Interviewer: The target is peptide-methionine (S)-S-oxide reductase MsrA from Mycoplasmoidaceae: MGMIVIGGGCFWGVQHLIRDISGVYHTTVGYANANENRPITYSQVCSGTTGAVEVVEVFYNKKILPLERLLNIVFQHVDPTTLNQQGNDKGSQYRSGVYFTDINDLPKITQFLKNLQHQYNQPIVTEVEHLRNYFLAEEYHQNYLIKNPNGYCHIKF

The starting nanobody, numbered sequentially rather than by an antibody scheme, is: QVQLVESGGGLVQAGDSLRLSCAASGLTYSIRLMGWFRQAPGREREFVASIVNDRGPKYGTDSVKGRFAISRDNAKNTMYLQMNSLKPEDTAVYYCAAYAILAGGDSLTYWGQGTQVTVSS

In silico complex, binder last:
Amino acid sequence: MGMIVIGGGCFWGVQHLIRDISGVYHTTVGYANANENRPITYSQVCSGTTGAVEVVEVFYNKKILPLERLLNIVFQHVDPTTLNQQGNDKGSQYRSGVYFTDINDLPKITQFLKNLQHQYNQPIVTEVEHLRNYFLAEEYHQNYLIKNPNGYCHIKF
Amino acid sequence: QVQLVESGGGLVQAGDSLRLSCAASGLTYSIRLMGWFRQAPGREREFVASIVNDRGPKYGTDSVKGRFAISRDNAKNTMYLQMNSLKPEDTAVYYCAAYAILAGGDSLTYWGQGTQVTVSS
Repeated sequence: MGMIVIGGGCFWGVQHLIRDISGVYHTTVGYANANENRPITYSQVCSGTTGAVEVVEVFYNKKILPLERLLNIVFQHVDPTTLNQQGNDKGSQYRSGVYFTDINDLPKITQFLKNLQHQYNQPIVTEVEHLRNYFLAEEYHQNYLIKNPNGYCHIKF
Repeated sequence: QVQLVESGGGLVQAGDSLRLSCAASGLTYSIRLMGWFRQAPGREREFVASIVNDRGPKYGTDSVKGRFAISRDNAKNTMYLQMNSLKPEDTAVYYCAAYAILAGGDSLTYWGQGTQVTVSS
């Protein structure tokens, strides 16, 4: 079983993208790598003071869905060159990033982004960090686009 | 650092119910996800169900829809799988799994030894 945490703009759209990929067991949405290791709310994150990223926590089958394939699917829909924004969503919480807990994933992630750079004239600014903390977002946010099919989504399906 | 012990397996007849338990011990605060997997002879290990904290269950296949229910008692560090309307095709070794993030930031998947479930027609 593998786990990876991915930021790519509003986590409603990113979760909707990932949740039904073959080989994904479970997803949650939350806030990652906040400056302080204590529970935070959506409104605190939106204030821009927490340093946290809106992310999707992904549990997946490494044999069926290699990390590089998962990242490829995500980054077909996420612009890795925009600092602290994604589409119309502006703020540090919308920065793209890949946050790992297994150190063996780091070289796979960095090689993936190195290869992805060939598709872009501007530098890739996607953050690659160890997951320092993760706070589960409020239940309202979980699987939001299943609950609200006409809700906001920055990703075109 | 995390130990998982399954119990509650056995031989039952089609249509019966069975409740599996998975007791977690050791560094249980490090656990992010618990889940159930099963493996029939000559087949690959199959995802059955998972739960994050005591909320948000996820089920793997159409074959388990509405028949199985996963739950977790955080006070007892125990996960359960309630299996109703059992069918011969549910026959497998059932494994408890836990995904944990350790103090150094490394992650590991822990597995139980498995419990046999046999459903006769």

Designer: All structures and outcomes here are computed predictions, and none comes from an experiment.

Interviewer: The first candidate makes Gly104Ser and Thr109Asp in the binder's CDR3. What happens?

Designer: Gly104 has no lasting target contact, while Thr109 hydrogen-bonds to the backbone of target Met1. The pair ranks better and becomes the template, the design that further mutations build on. Ser104 stays out of contact, and Asp109 keeps the bond while also resting against Met1. That closer fit may help, but the two effects can't be separated.

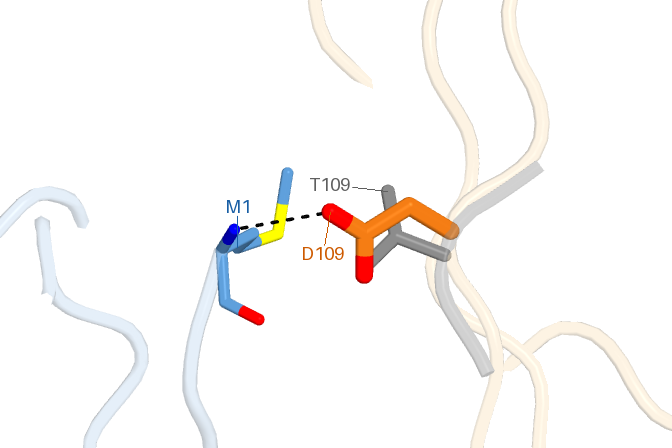
Thr109Asp beside target Met1, with the old side chain gray, the new one orange and the target blue. Each close-up shows one of several predicted models, with close polar atoms joined by dashes; the description keeps to bonds found in a majority of the models.

Interviewer: What about Ile101Val, also in CDR3?

Designer: Ile101 leans on target Thr101. Predicted binding is essentially unchanged, so the template stays. Valine makes the same contact, suggesting that isoleucine's extra carbon adds little.

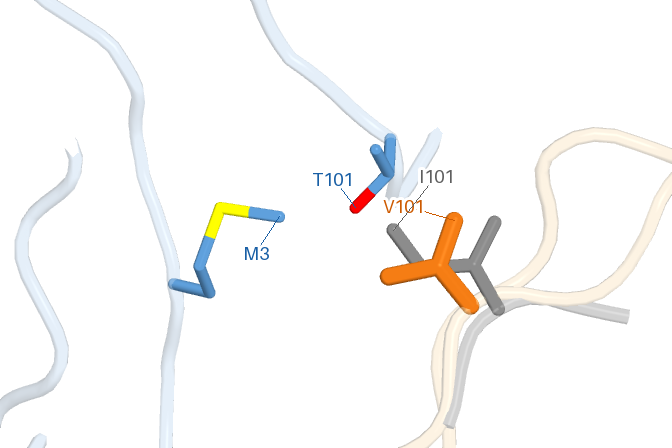
Ile101Val with target Met3 and Thr101.

Interviewer: And Tyr99Leu in that loop?

Designer: Tyr99 lies against a hydrophobic patch formed by target Met1, Met3 and Phe59. The candidate ranks lower, and its placement on the target is uncertain. In this template, the smaller leucine may cover the patch less well.

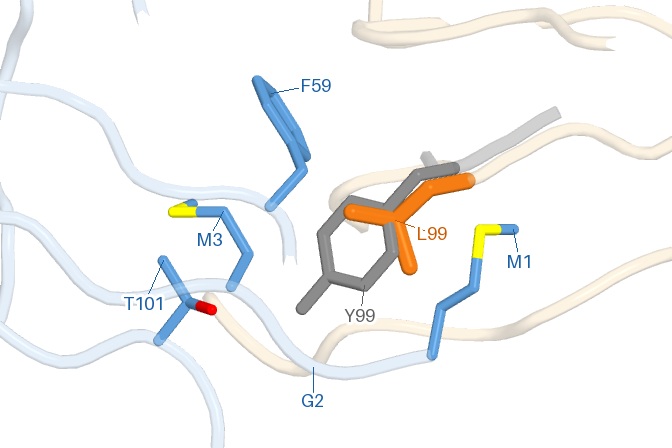
Tyr99Leu with target Met1, Met3 and Phe59.

Interviewer: How do Ser50Phe and Ile51Thr fare together in CDR2?

Designer: Ser50 sits against target His26 and hydrogen-bonds to it, while Ile51 only grazes it. This candidate is predicted to bind far worse, with no reliable docking. Phenylalanine can't make serine's bond and may crowd the histidine, though Ile51Thr could contribute too.

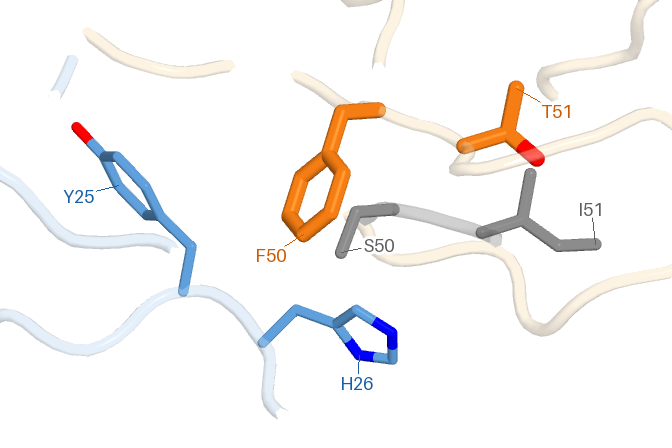
Ser50Phe and Ile51Thr near target Tyr25 and His26.

Interviewer: What does Leu33Val do in CDR1?

Designer: Leu33 touches target Met1, His26 and Phe59. Valine ranks worse and leaves the binding arrangement in doubt. It is still hydrophobic, but probably too short to bridge those residues.

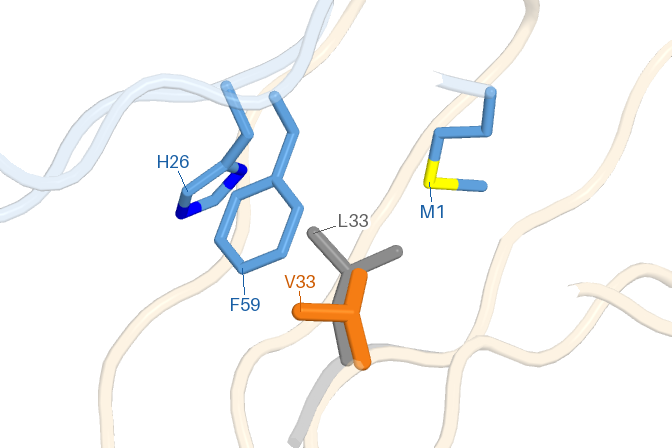
Leu33Val with target Met1, His26 and Phe59.

Interviewer: And Val52Pro, back in CDR2?

Designer: Val52 rests on His26 and Thr28, along a target strand. Predicted binding is sharply reduced, and no dependable geometry emerges. Proline removes a backbone NH and restricts the chain, which may distort this part of CDR2.

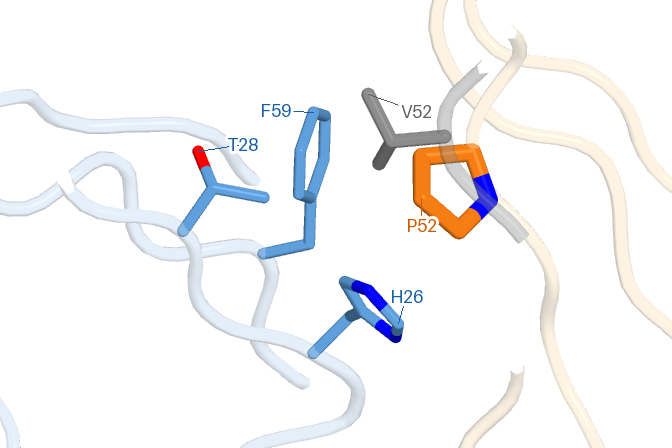
Val52Pro with target His26, Thr28 and Phe59.

Interviewer: What comes of Tyr99Glu?

Designer: Tyr99 covers the target's Met1, Met3 and Phe59 patch. The mutation is predicted to destabilize the complex severely, leaving the binder without a clear position. Burying a charge against nonpolar side chains is probably costly.

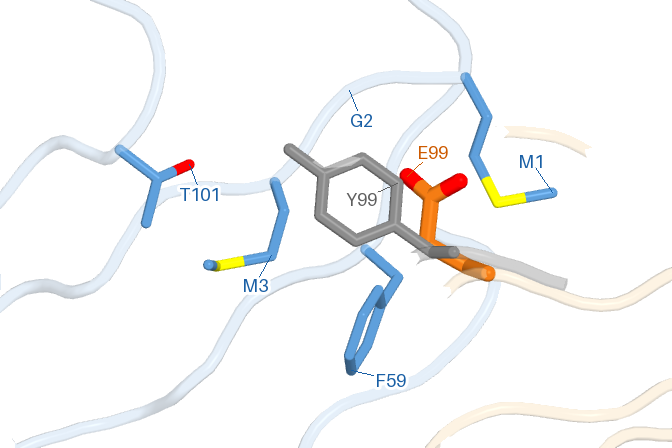
Tyr99Glu with target Met1, Met3 and Phe59.

Interviewer: How does Leu33Phe compare?

Designer: Leu33 spans target Met1, His26 and Phe59. Phenylalanine ranks far higher and enters the template. It touches the same residues, and binder Val52 now reaches target Phe59, although hydrogen bonds from binder Gly56 to target His26 and binder Lys58 to the target's Arg19 backbone disappear. Given the valine result, I infer that this space rewards a larger hydrophobic side chain.

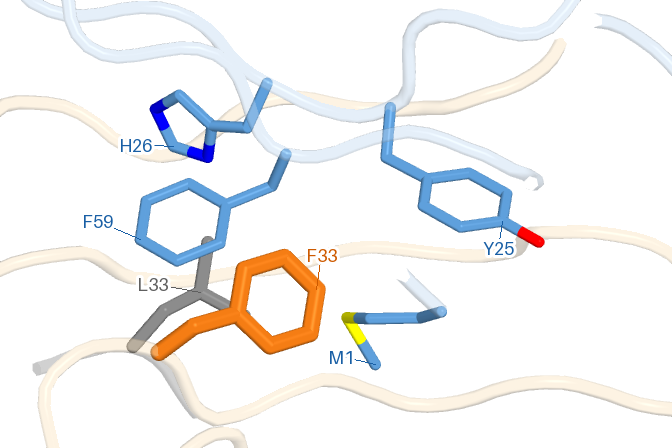
Leu33Phe with target Met1, Tyr25, His26 and Phe59.

Interviewer: What about Ser50Tyr alone?

Designer: Ser50 supplies a hydrogen bond to target His26. The candidate ranks far worse and can't be placed with confidence. Tyrosine has a hydroxyl too, but at the end of a bulky ring, so the likely problem is room.

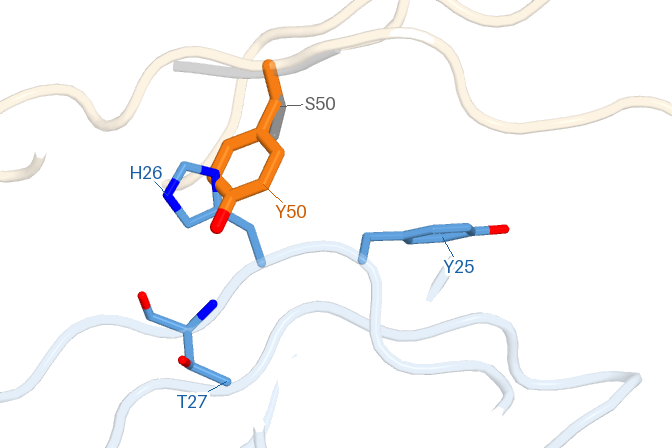
Ser50Tyr, laid onto the earlier design's pose, near target Tyr25, His26 and Thr27.

Interviewer: Next is Leu108Ser in CDR3.

Designer: Leu108 makes no persistent target contact. Predicted binding is improved, and serine joins the template. It doesn't engage the target either, but binder Ser107 gains a hydrogen bond to the target's Thr101 backbone and binder Arg32 meets target Tyr134, while binder Ile101 leaves target Met3. The effect is presumably indirect, perhaps through loop shape.

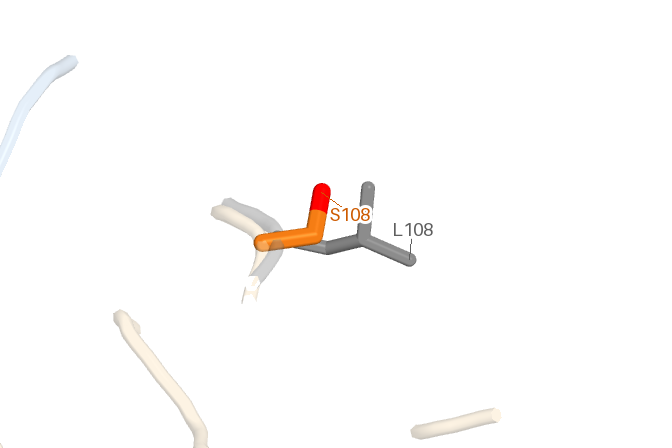
Leu108Ser, with no target residue close enough to draw.

Interviewer: And Val52Tyr?

Designer: Val52 now contacts target His26, Thr28 and Phe59. Tyrosine is predicted to bind worse. It keeps Thr28 and reaches target Leu136, but gives up His26 and Phe59. Binder Phe33 and Lys58 gain contacts, while binder Arg55 loses Leu136. The ring seems too large for valine's niche.

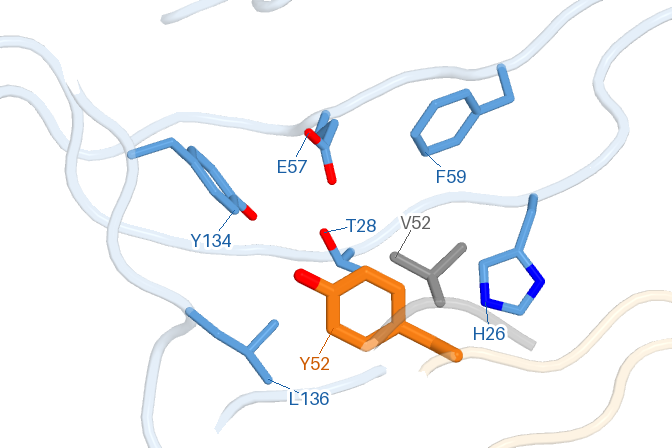
Val52Tyr with target His26, Thr28, Phe59 and Leu136.

Interviewer: What if Ile51Leu comes with Tyr99Phe?

Designer: Ile51 just brushes target His26, and Tyr99 lies on target Met1, Gly2, Met3 and Phe59. The ranking is about level, so neither is kept. Both replacements preserve those contacts, which suggests the tyrosine hydroxyl is dispensable.

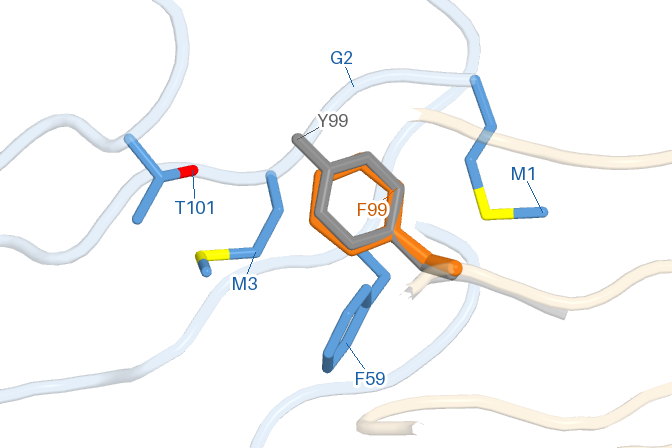
Tyr99Phe with target Met1, Gly2, Met3 and Phe59.

Interviewer: How does Asp109Gly do?

Designer: Asp109 sits against target Met1 and hydrogen-bonds to its backbone. Glycine ranks far lower. It hardly reaches Met1, and new contacts from binder Phe33 and Lys58 to target Tyr25 don't compensate. Losing the side chain probably removes an anchor and may loosen CDR3.

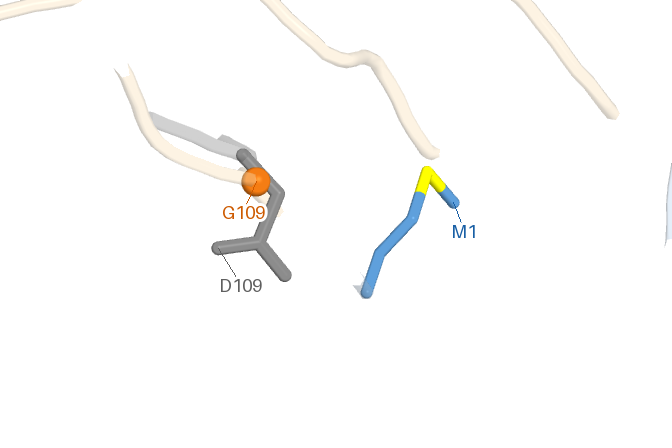
Asp109Gly beside target Met1.

Interviewer: What about Gly56Pro in CDR2, together with Tyr99Leu?

Designer: Gly56 only skims target His26, while Tyr99 covers target Met1, Gly2, Met3 and Phe59. The pair is predicted to stabilize the complex, and both are carried forward. Pro56 still only skims His26, and Leu99 keeps all but Gly2. Binder Phe33, Arg55 and Ile101 gain target Tyr25, Gln142 and Met3 respectively, while binder Arg32 loses target Tyr134.

Interviewer: Yet Tyr99Leu ranked lower before.

Designer: That was in a different template. Proline may stiffen CDR2 helpfully, or Phe33 may fill space that leucine leaves open. Neither mutation can take the credit alone.

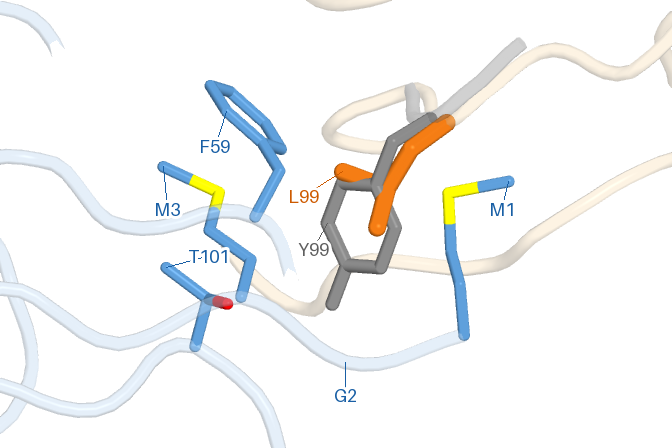
Tyr99Leu with target Met1, Gly2, Met3 and Phe59.

Interviewer: Then Arg55His in CDR2, with Asp106Pro in CDR3?

Designer: Arg55 touches target Leu136 and Gln142 and forms a salt bridge with Glu139. Asp106 hydrogen-bonds to target His130. Predicted binding is greatly reduced. His55 contacts target Thr28 and Leu136, while Pro106 loses the His130 bond and scarcely meets target Asp102 and Asn104. Binder Ser107 loses its bonds to the target's Thr101 backbone, and binder Glu44 its salt bridge to target Lys63. Proline may bend CDR3 out of position, but the mutations aren't separated.

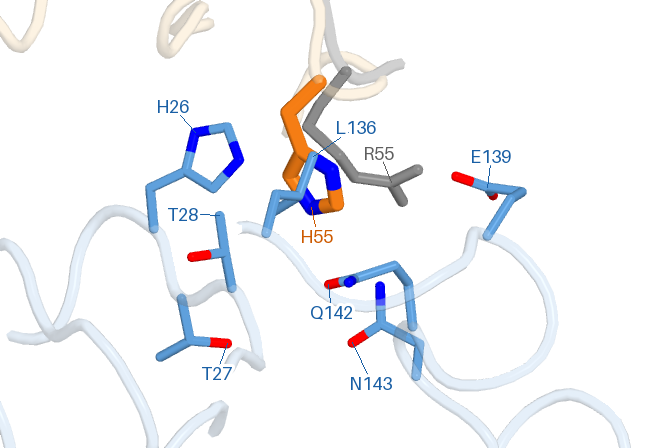
Arg55His with target Thr28, Leu136, Glu139 and Gln142.

Interviewer: And Arg55Ala by itself?

Designer: That removes the arginine lying against target Leu136 and Gln142 and pairing with Glu139. The candidate ranks better and becomes the template. Ala55 nestles against target Thr28 and Leu136. Binder Pro56 gains a backbone hydrogen bond to target His26 and a contact with Gln142, though binder Phe33 loses target Tyr25. A small residue may let CDR2 settle closer, outweighing the salt bridge.

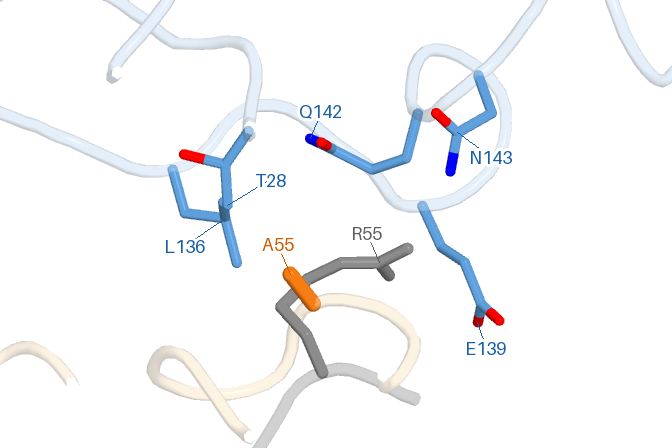
Arg55Ala with target Thr28, Leu136, Glu139 and Gln142.

Interviewer: What happens with Arg32Met in CDR1, plus Ser50Tyr?

Designer: Arg32 lies along target Met3, Glu57 and Phe59, forming a salt bridge with Glu57, and Ser50 bonds to target His26. The combination ranks far worse, with no trustworthy placement. Methionine can't form the salt bridge, but Ser50Tyr was already very damaging alone, so methionine's share is unclear.

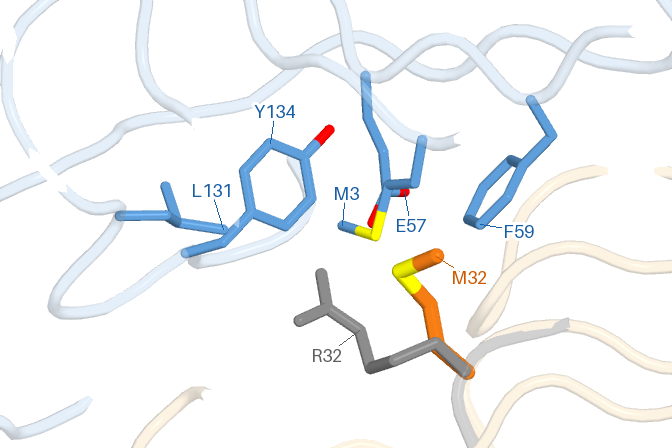
Arg32Met, laid onto the earlier design's pose, with target Met3, Glu57 and Phe59.

Interviewer: And Arg32Tyr on its own?

Designer: It replaces the same arginine, with its Glu57 salt bridge and its contacts to target Met3 and Phe59. Predicted binding is reduced. Tyr32 finds no stable partner, though binder Ser107 adds contact with target Thr101. Arginine probably suits this spot because it combines a long nonpolar stem with a positive tip.

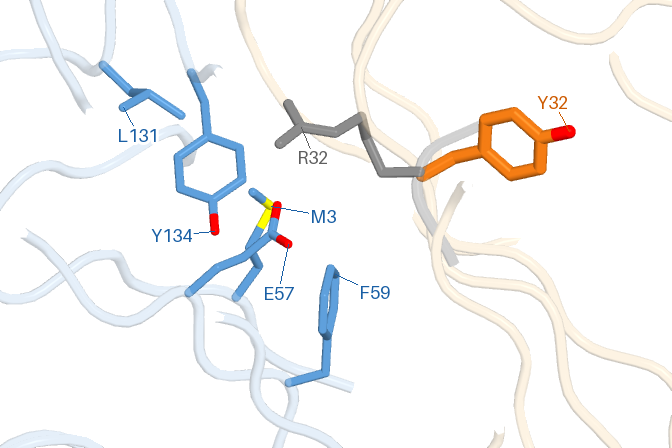
Arg32Tyr with target Met3, Glu57 and Phe59.

Interviewer: Which design comes out best overall?

Designer: The template carrying Leu33Phe, Arg55Ala, Gly56Pro, Tyr99Leu, Gly104Ser, Leu108Ser and Thr109Asp. It ranks far above the start, and its interface is predicted with confidence.

Its sequence is: QVQLVESGGGLVQAGDSLRLSCAASGLTYSIRFMGWFRQAPGREREFVASIVNDAPPKYGTDSVKGRFAISRDNAKNTMYLQMNSLKPEDTAVYYCAALAILASGDSSDYWGQGTQVTVSS

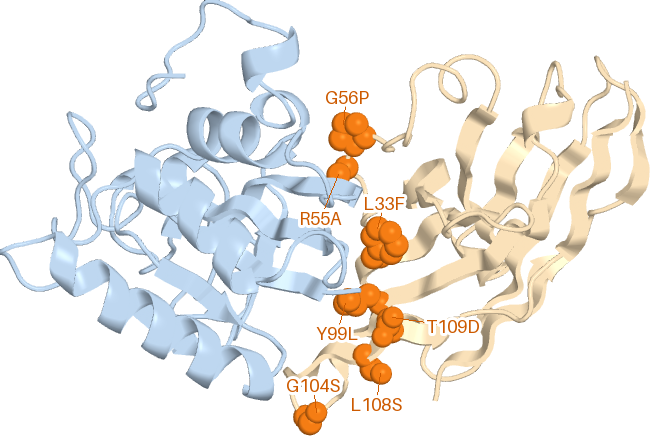
The final complex, with the target pale blue, the binder pale orange and side chains that differ from the start as orange spheres.

Interviewer: So what does this target want from a binder?

Designer: The predictions favor hydrophobic cover over target Met1, Met3 and Phe59. That means a large ring at binder position 33 and a nonpolar body at 99, where tyrosine, phenylalanine or, in the later template, leucine serves. Beside that patch, they favor binder Arg32 pairing with target Glu57 and binder Asp109 holding the Met1 backbone.

Along the target strand bearing His26 and Thr28, they favor compact binder residues: serine at 50 for its hydrogen bond, valine at 52 and alanine at 55, with proline accepted at 56. Framework Phe37 and Phe47 rest on target Tyr25, though neither is varied. In CDR3, the favored design keeps Asp106 and Ser107 bonded to target His130 and Thr101, with serine at 108.

The predictions disfavor rings at binder positions 32, 50 and 52, a shorter side chain at 33, negative charge at 99, glycine at 109, and proline at 52 and possibly 106.